The target is a NUDIX domain-containing protein.

Target sequence: MLKIFGSDKIKLGSNFIFMEQIDVVNDNDEIIGTANHDDIYTRSFNRRIVHVLIFNSKGELALQLRAKTKKYLPGYWSTSIGGHVQAGEDCLDAAKREMEEEIGISKKIDFLWKDTFNASEGNYIKFLYTYKLIFDGPFKINPEEVEKMEFFSLDKIRRMIKDSGKFHPELIFLLKKHYNL

Starting minibinder: MPEPDLPEVRLPRSLSRREAERAFRIIRSSVVAAYREERRAAGLDPNGGVRELVRRLTGRISLE

Modelled complex:
């Protein structure tokens, strides 16, 4: 009998416990193993992260307001889509999966760039794989993950950051590096 | 290398689409992790054959 224990564990009778695994990489972004997803909050290991930047036809960027029930950075503004790469998928697969899970979209996305992000709190590297989509909405948000999605001009986002709003550090990093914010 | 034995998994039809997709992801990532561990222990590239493994595993997970 299938039993689901939280968001990242499945038991199949007494013989099988499946736990969500994410890829662990070395400093050269080569896969060397896996870690339990739950360990992302407590262990320092290099990992791959996908981001999708969704722009509308007016050039405004959709920001995700993270659901208040999220364990990490609840109520923070983040990239349109973001998440960890799981064992068994490549980065493009992960980005598409996260889009479907969080905002109900199955669309073709284009690779932009890869970045090395040094997580200051843990002395480890996040390799950021960033993709782009042009899409005007509407979004079918998953309220377990997303409080809302909202389009902002880049100028507006710059002012919001200066006003000391709550922003995911990776969003700030990508905007400063690639959009001079 | 011989093809690994893969679990046969039957998901309840009562699962929502989202629940079934989450269950599949959890199972897939767990099986891939075990496979990579076996390859690493054998001195092989842990990434060798992962795409084919995932393809075969997908065919062994079904709705009841």
């Amino acid at each position: 009998m299938l039993k689901i224990f939280g968001s990242d564990k499945i038991k199949l009778g007494s013989n099988f416990i499946f736990m969500e695994q994410i890829d662990v990489v070395n400093d050269n972004d080569e896969i060397i193993g896996t870690a339990n997803h739950d360990d992302i909050y407590t262990r320092s290991f290099n990992r791959r992260i996908v981001h999708v930047l969704i722009f509308n036809s007016k050039g405004e960027l959709a920001l995700q307001l993270r659901a208040k029930t999220k364990k990490y950075l609840p109520g923070y503004w983040s990239t349109s889509i973001g998440g960890h790469v799981q064992a068994g998928e490549d980065c493009l697969d992960a980005a598409k999966r996260e889009m479907e899970e969080e905002i109900g979209i199955s669309k073709k996305i284009d690779f932009l760039w890869k970045d090395t992000f040094n997580a200051s709190e843990g002395n480890y590297i996040k390799f950021l794989y960033t993709y782009k989509l042009i899409f005007d909405g509407p979004f079918k948000i998953n309220p377990e993950e997303v409080e809302k999605m909202e389009f902002f001009s880049l100028d507006k986002i710059r002012r919001m950051i200066k006003d000391s709003g709550k922003f995911h550090p990776e969003l700030i990093f990508l905007l400063k590096k690639h959009y001079n914010l | 290398m011989p093809e690994p034995d893969l679990p046969e998994v039957r998901l309840p039809r009562s699962l929502s689409r989202r629940e079934a997709e989450r269950a599949f992801r959890i199972i897939r990532s767990s099986v891939v992790a075990a496979y990579r561990e076996e390859r690493r222990a054998a001195g092989l590239d842990p990434n060798g054959g992962v795409r084919e493994l995932v393809r075969r595993l997908t065919g062994r997970i079904s709705l009841e």

All structures and effects on binding described here are computed predictions, not laboratory measurements.

The first mutant carries R25T, I27V and R28H, all in the binder's first helix. Predicted affinity decreases. In the starting design, Arg25 and Arg28 form salt bridges with target Glu101 and Glu89, while Ile27 rests on target Phe18. The shorter replacements probably cannot keep all these contacts, but the mutant has no reliable modelled position in which to check.

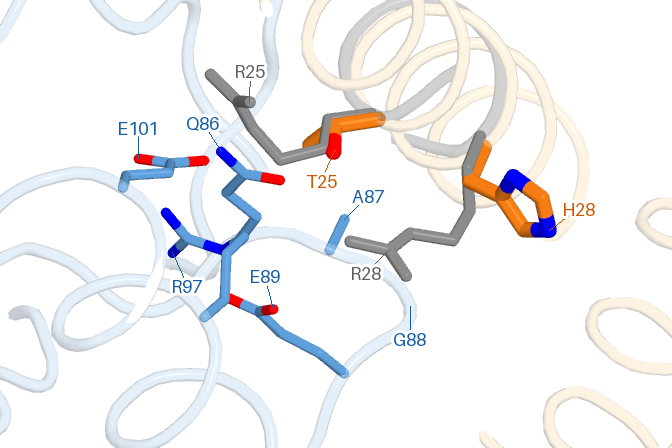
R25T and R28H overlaid on the earlier pose near target Glu89 and Glu101, with old side chains gray, new ones orange and target residues blue. In every panel, a dashed line is a polar contact in that particular model; the text goes by what most predictions agree on, which may be fewer bonds.

With R28I, S29W and R36Y, computed binding goes far down from the starting design, and the placement becomes uncertain. Removing the arginines gives up salt bridges to target Glu89 and Asp23. Tryptophan may also be too large for the spot where binder Ser29 hydrogen-bonds to the backbone of target Gln21.

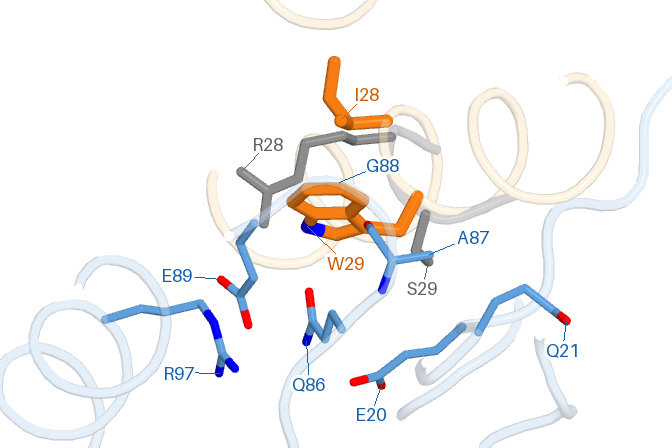
S29W and R28I overlaid on the earlier pose, near target Gln21, Ala87 and Glu89.

The mutant with P12Y, A23N and V32I scores below the starting design. Originally, Pro12 in a binder loop meets target Leu2, Ala23 grazes target Ile10, and Val32 lies against target Ala87 and Gly88. Each replacement is bigger, so crowding is plausible, though the new complex is too uncertain to show it.

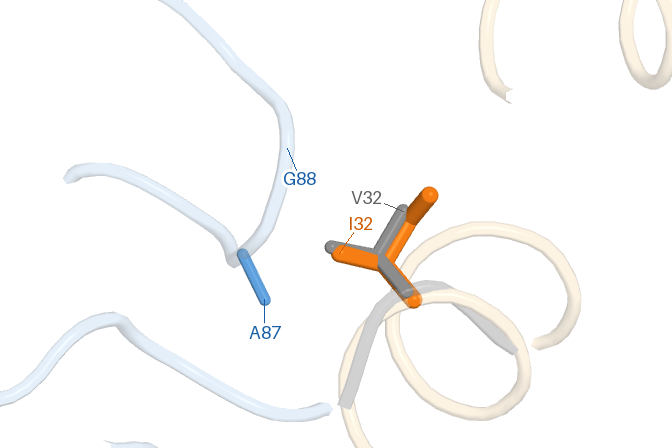
V32I beside target Ala87 and Gly88.

G48P changes the loop between the binder's helices. The modelled interaction gets stronger, and this becomes the working design. Neither glycine nor proline here holds a steady contact with the target. Nearby, binder Pro46 now meets target Ile32, although binder Arg25 loses some packing against target Glu101. Proline restricts the backbone and may hold the loop in a useful shape.

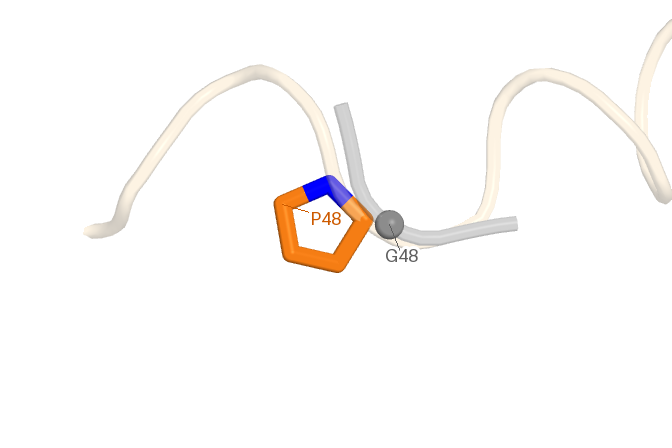
G48P, with no target residue close enough to draw.

Adding A23T, N47M and V54L leaves predicted affinity about the same, and they are not kept. Met47 still lies against target Ile31 but lacks the hydrogen bond that Asn47 makes to its backbone. Thr23 has no steady contact, and Leu54 in the second helix only brushes target Gly88, as valine does. Some packing is lost elsewhere too, so the contacts do not explain the tie.

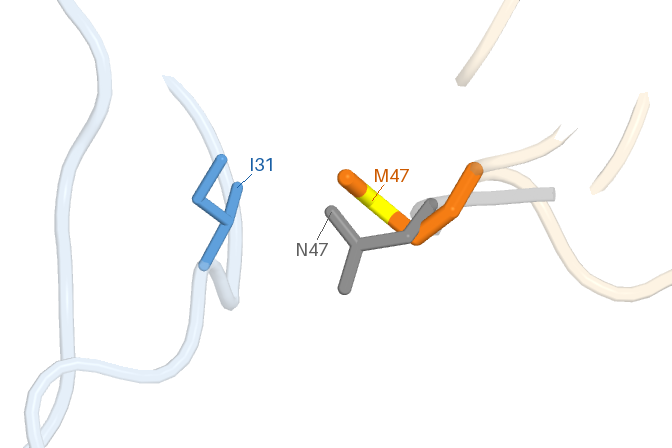
N47M beside target Ile31.

Next come R18H, S30M and N47Y. Predicted affinity decreases sharply, and no dependable binding arrangement emerges. In the working design, Arg18 pairs with target Glu144 and hydrogen-bonds to target Asn142, Ser30 fits against target Phe18, and Asn47 bonds to the backbone of target Ile31. Lost polar contacts or extra bulk at binder position 30 could be responsible.

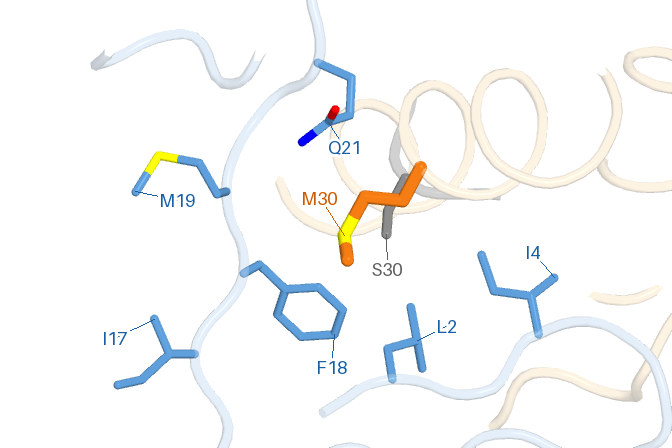
S30M among target Ile17, Phe18, Met19 and Gln21.

R51K, in the second helix, scores level with the working design. Both side chains are positive and only skim target Asp90, which probably makes them interchangeable here. Arg51 stays.

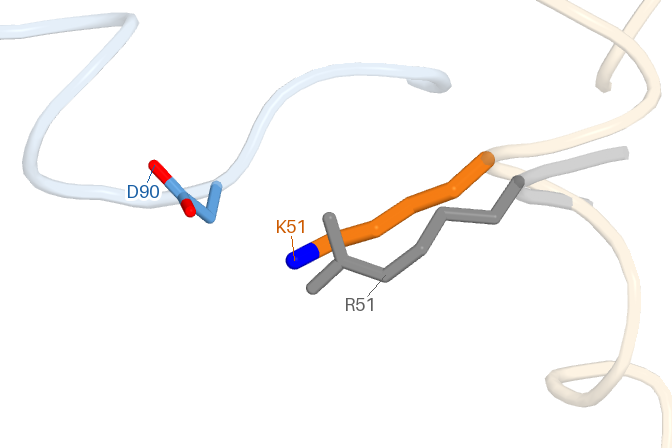
R51K near target Asp90.

Another mutant combines L15P, R17L and R36G. The modelled interaction gets much weaker, with no trustworthy placement. Binder Arg17 and Arg36 form salt bridges with target Glu100 and Asp23, which leucine and glycine cannot do. Glycine also tends to destabilize helices, and proline may reshape the loop where binder Leu15 grazes target Ile4.

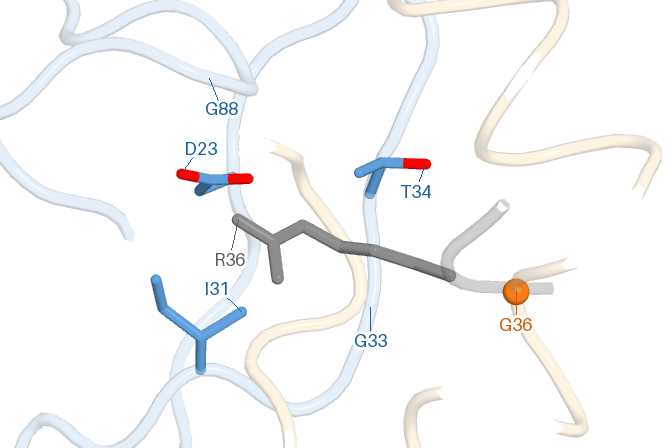
R36G overlaid on the earlier pose, near target Asp23 and Ile31.

With P46I, in the loop between the helices, computed binding goes up, and the change joins G48P in the working design. Ile46 rests on target Ile32 just as proline does, while binder Arg36 and Asn47 lose their packing against target Ile31. A larger, branched hydrophobic side chain may simply fit this nonpolar spot better.

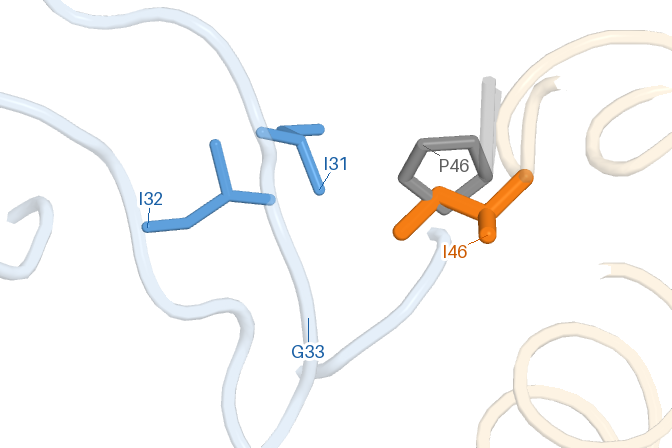
P46I beside target Ile31, Ile32 and Gly33.

The combination of R10A, L11V and R36E scores far below the working design. Glu36 loses the salt bridge to target Asp23 and, being negative, may be repelled by it. On the binder's strand, Val11 fails to reach target Leu2 as leucine does, while position 10 has no steady contact either way. The binder's loop also lets go of target Ile31 and Ile32, and a new salt bridge from binder Arg22 to target Glu20 evidently does not compensate.

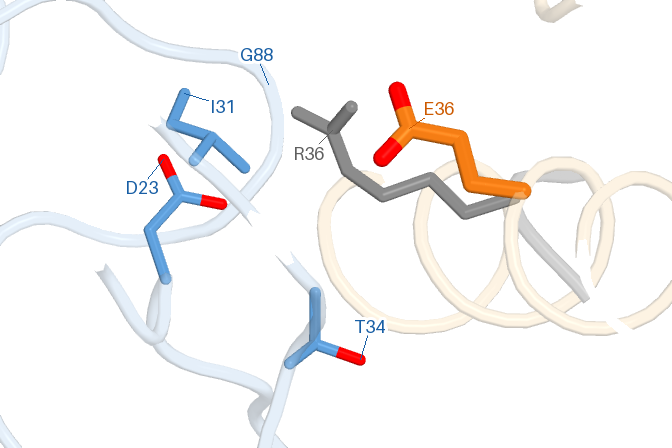
R36E near target Asp23 and Ile31.

R25I, I26L and A33Q alter the first helix, and predicted affinity decreases. Ile25 still touches target Arg97 but cannot replace the arginine's salt bridges to target Glu20 and Glu101. Binder Ile26 nestles among target Asp8, Ile10, Phe18, Met19 and Glu20, whereas Leu26 keeps only Glu20, suggesting that shape matters here. Gln33 retains the alanine's contacts with target Gln21 and Thr34. The whole binder shifts, further blurring each change's share.

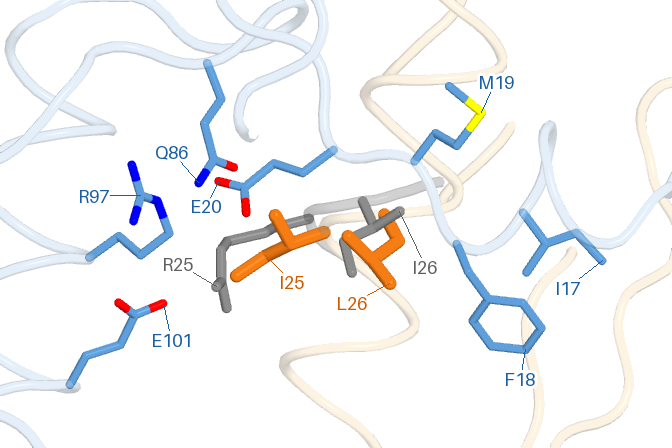
I26L and R25I near target Phe18, Glu20, Arg97 and Glu101.

E21R, A34Q and E38Q lie along the same helix. Predicted affinity increases, and all three enter the working design. Binder Glu21 sits close to the like charge of target Glu100, whereas Arg21 lies against it and forms a salt bridge. Turning repulsion into attraction is a likely explanation, though it is not tested alone. Gln34 lightly touches target Ile17, and Gln38 has no steady partner. Binder Val31 also gains contact with target Phe18.

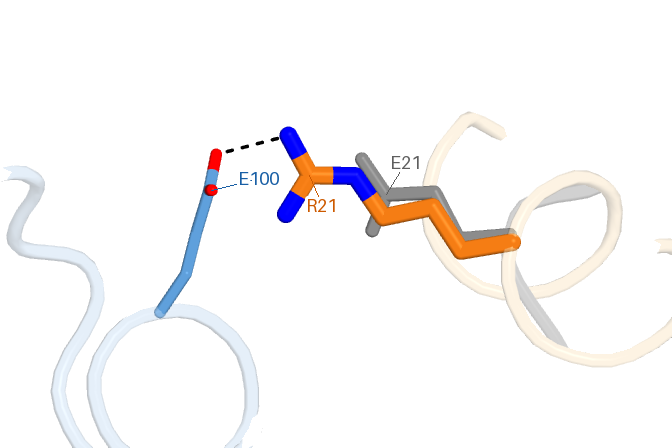
E21R beside target Glu100.

With E8K, R22E and I46L, computed binding goes down. Glu22 loses the arginine's contact with target Ser7 and adds negative charge near an acidic surface. Leu46 preserves the packing against target Ile31 and Ile32, and binder position 8 only skims the target before and after. Binder Ser30 and Asn47 also lose their hydrogen bonds to the target backbone, which may contribute.

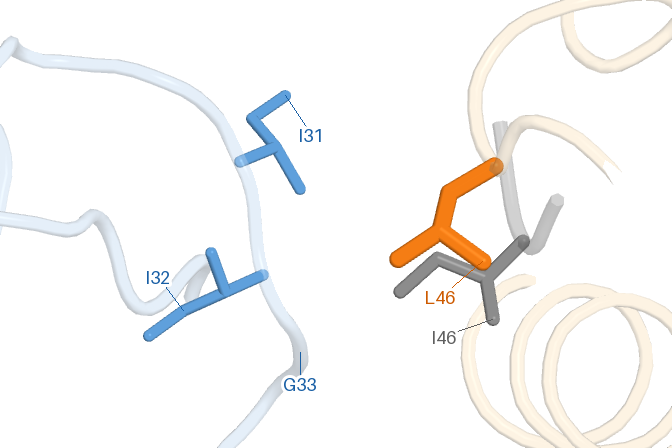
I46L beside target Ile31, Ile32 and Gly33.

E3D shortens a side chain in the binder's opening loop. The modelled interaction is essentially unchanged, and Glu3 stays. The charge is conserved, and neither residue has a lasting contact with the target.

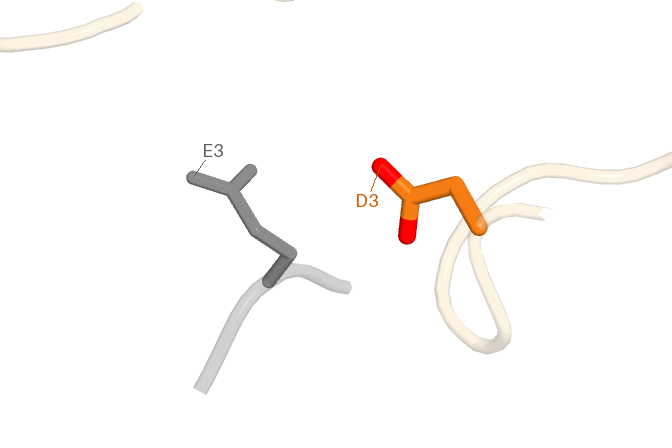
E3D with the old binder overlaid on the new pose and no target residue close enough to draw.

The mutant with P4F, E8N and R18H scores above the working design and replaces it. None of the new side chains steadily touches the target. Light contacts from binder Glu8 to target Leu12, and from binder Arg18 to target Asn142 and Glu144, disappear. Binder Val9 gains packing against target Phe18 while other packing is lost, so the contacts offer no clear explanation. Since R18H is tolerated here, its earlier companions S30M and N47Y become likelier causes of that mutant's drop.

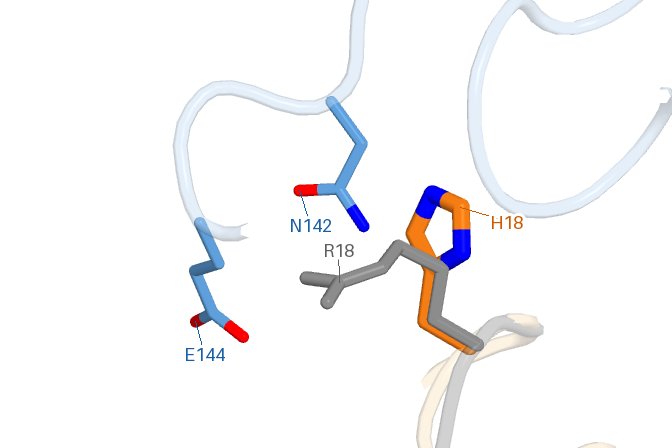
R18H near target Asn142 and Glu144.

P7L changes the opening loop, and the modelled interaction gets weaker. Both residues only graze target Phe18, but binder Val9 comes away from that ring, even as contacts appear elsewhere. Proline's rigidity may help position the strand that follows it.

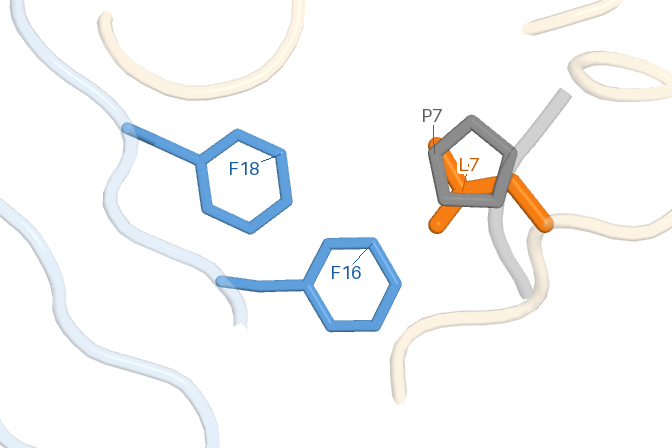
P7L near target Phe16 and Phe18.

With L15K, I27V and R36I, computed binding goes down steeply, and the binder cannot be placed reliably. Lysine puts a charge where Leu15 meets the nonpolar target Ile4. Valine trims a side chain that lies against target Ile10 and Phe18, and isoleucine cannot pair with target Asp23. Any of these could contribute.

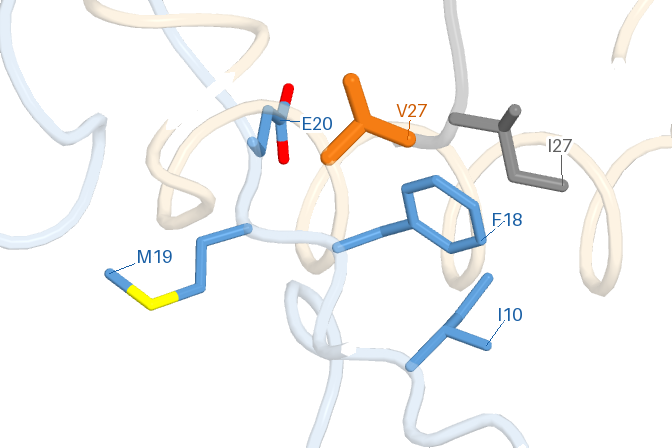
I27V overlaid on the earlier pose, near target Ile10 and Phe18.

A33S adds a hydroxyl group to the first helix. Predicted affinity holds about steady, so Ala33 stays. Serine keeps the packing against target Gln21 and Thr34 and hydrogen-bonds to both. Those bonds may only repay the cost of stripping water from the polar groups.

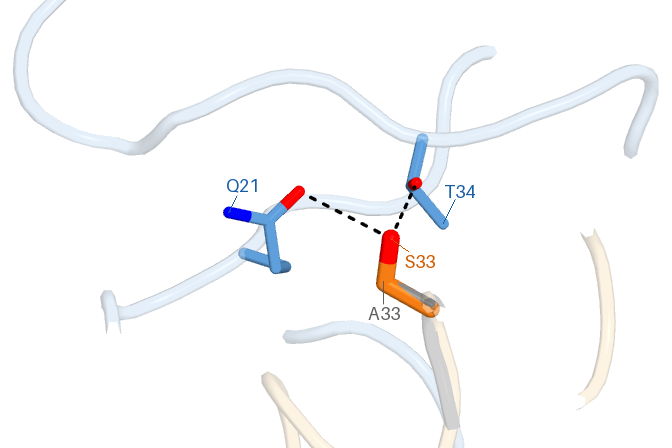
A33S beside target Gln21 and Thr34.

The best design carries P4F, E8N, R18H, E21R, A34Q, E38Q, P46I and G48P, and its predicted affinity is far above that of the start.

Final sequence: MPEFDLPNVRLPRSLSRHEARRAFRIIRSSVVAQYREQRRAAGLDINPGVRELVRRLTGRISLE

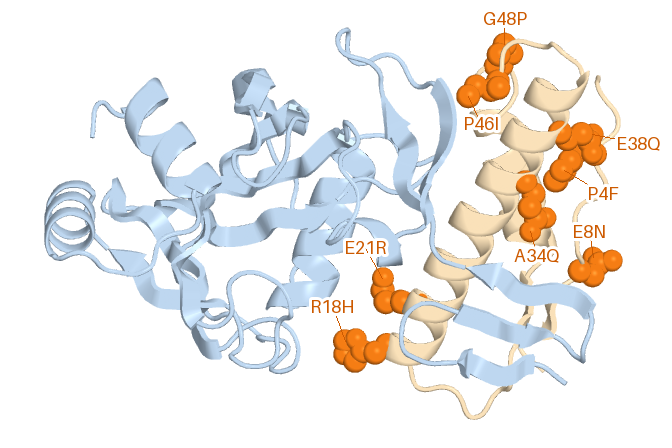
The final complex, with the target pale blue, the binder pale orange and the side chains that differ from the start as orange spheres.

Against this target, the predictions favor a helix that presents arginines to acidic residues: binder Arg17 and Arg21 to target Glu100, Arg25 to target Glu20 and Glu101, Arg28 to target Glu89, and Arg36 to target Asp23. Every mutant lacking Arg36 scores far lower, although each also carries other changes.

Among these charges, the favored design places Ile26 and Ile27 against target Ile10 and Phe18, with binder Val9 and Val31 also covering that ring. It keeps small side chains at binder positions 29, 30 and 33, where the serines at 29 and 30 hydrogen-bond to the target backbone. In the binder's loops, single changes support a hydrophobic Ile46 against target Ile32 and prolines at positions 7 and 48.

The predictions argue against removing the paired arginines, facing the target's acids with more acids, or putting bulky residues at binder positions 29 and 30, though these warnings rest on combined changes. Added hydrogen bonds, as at binder position 33, need not raise predicted affinity.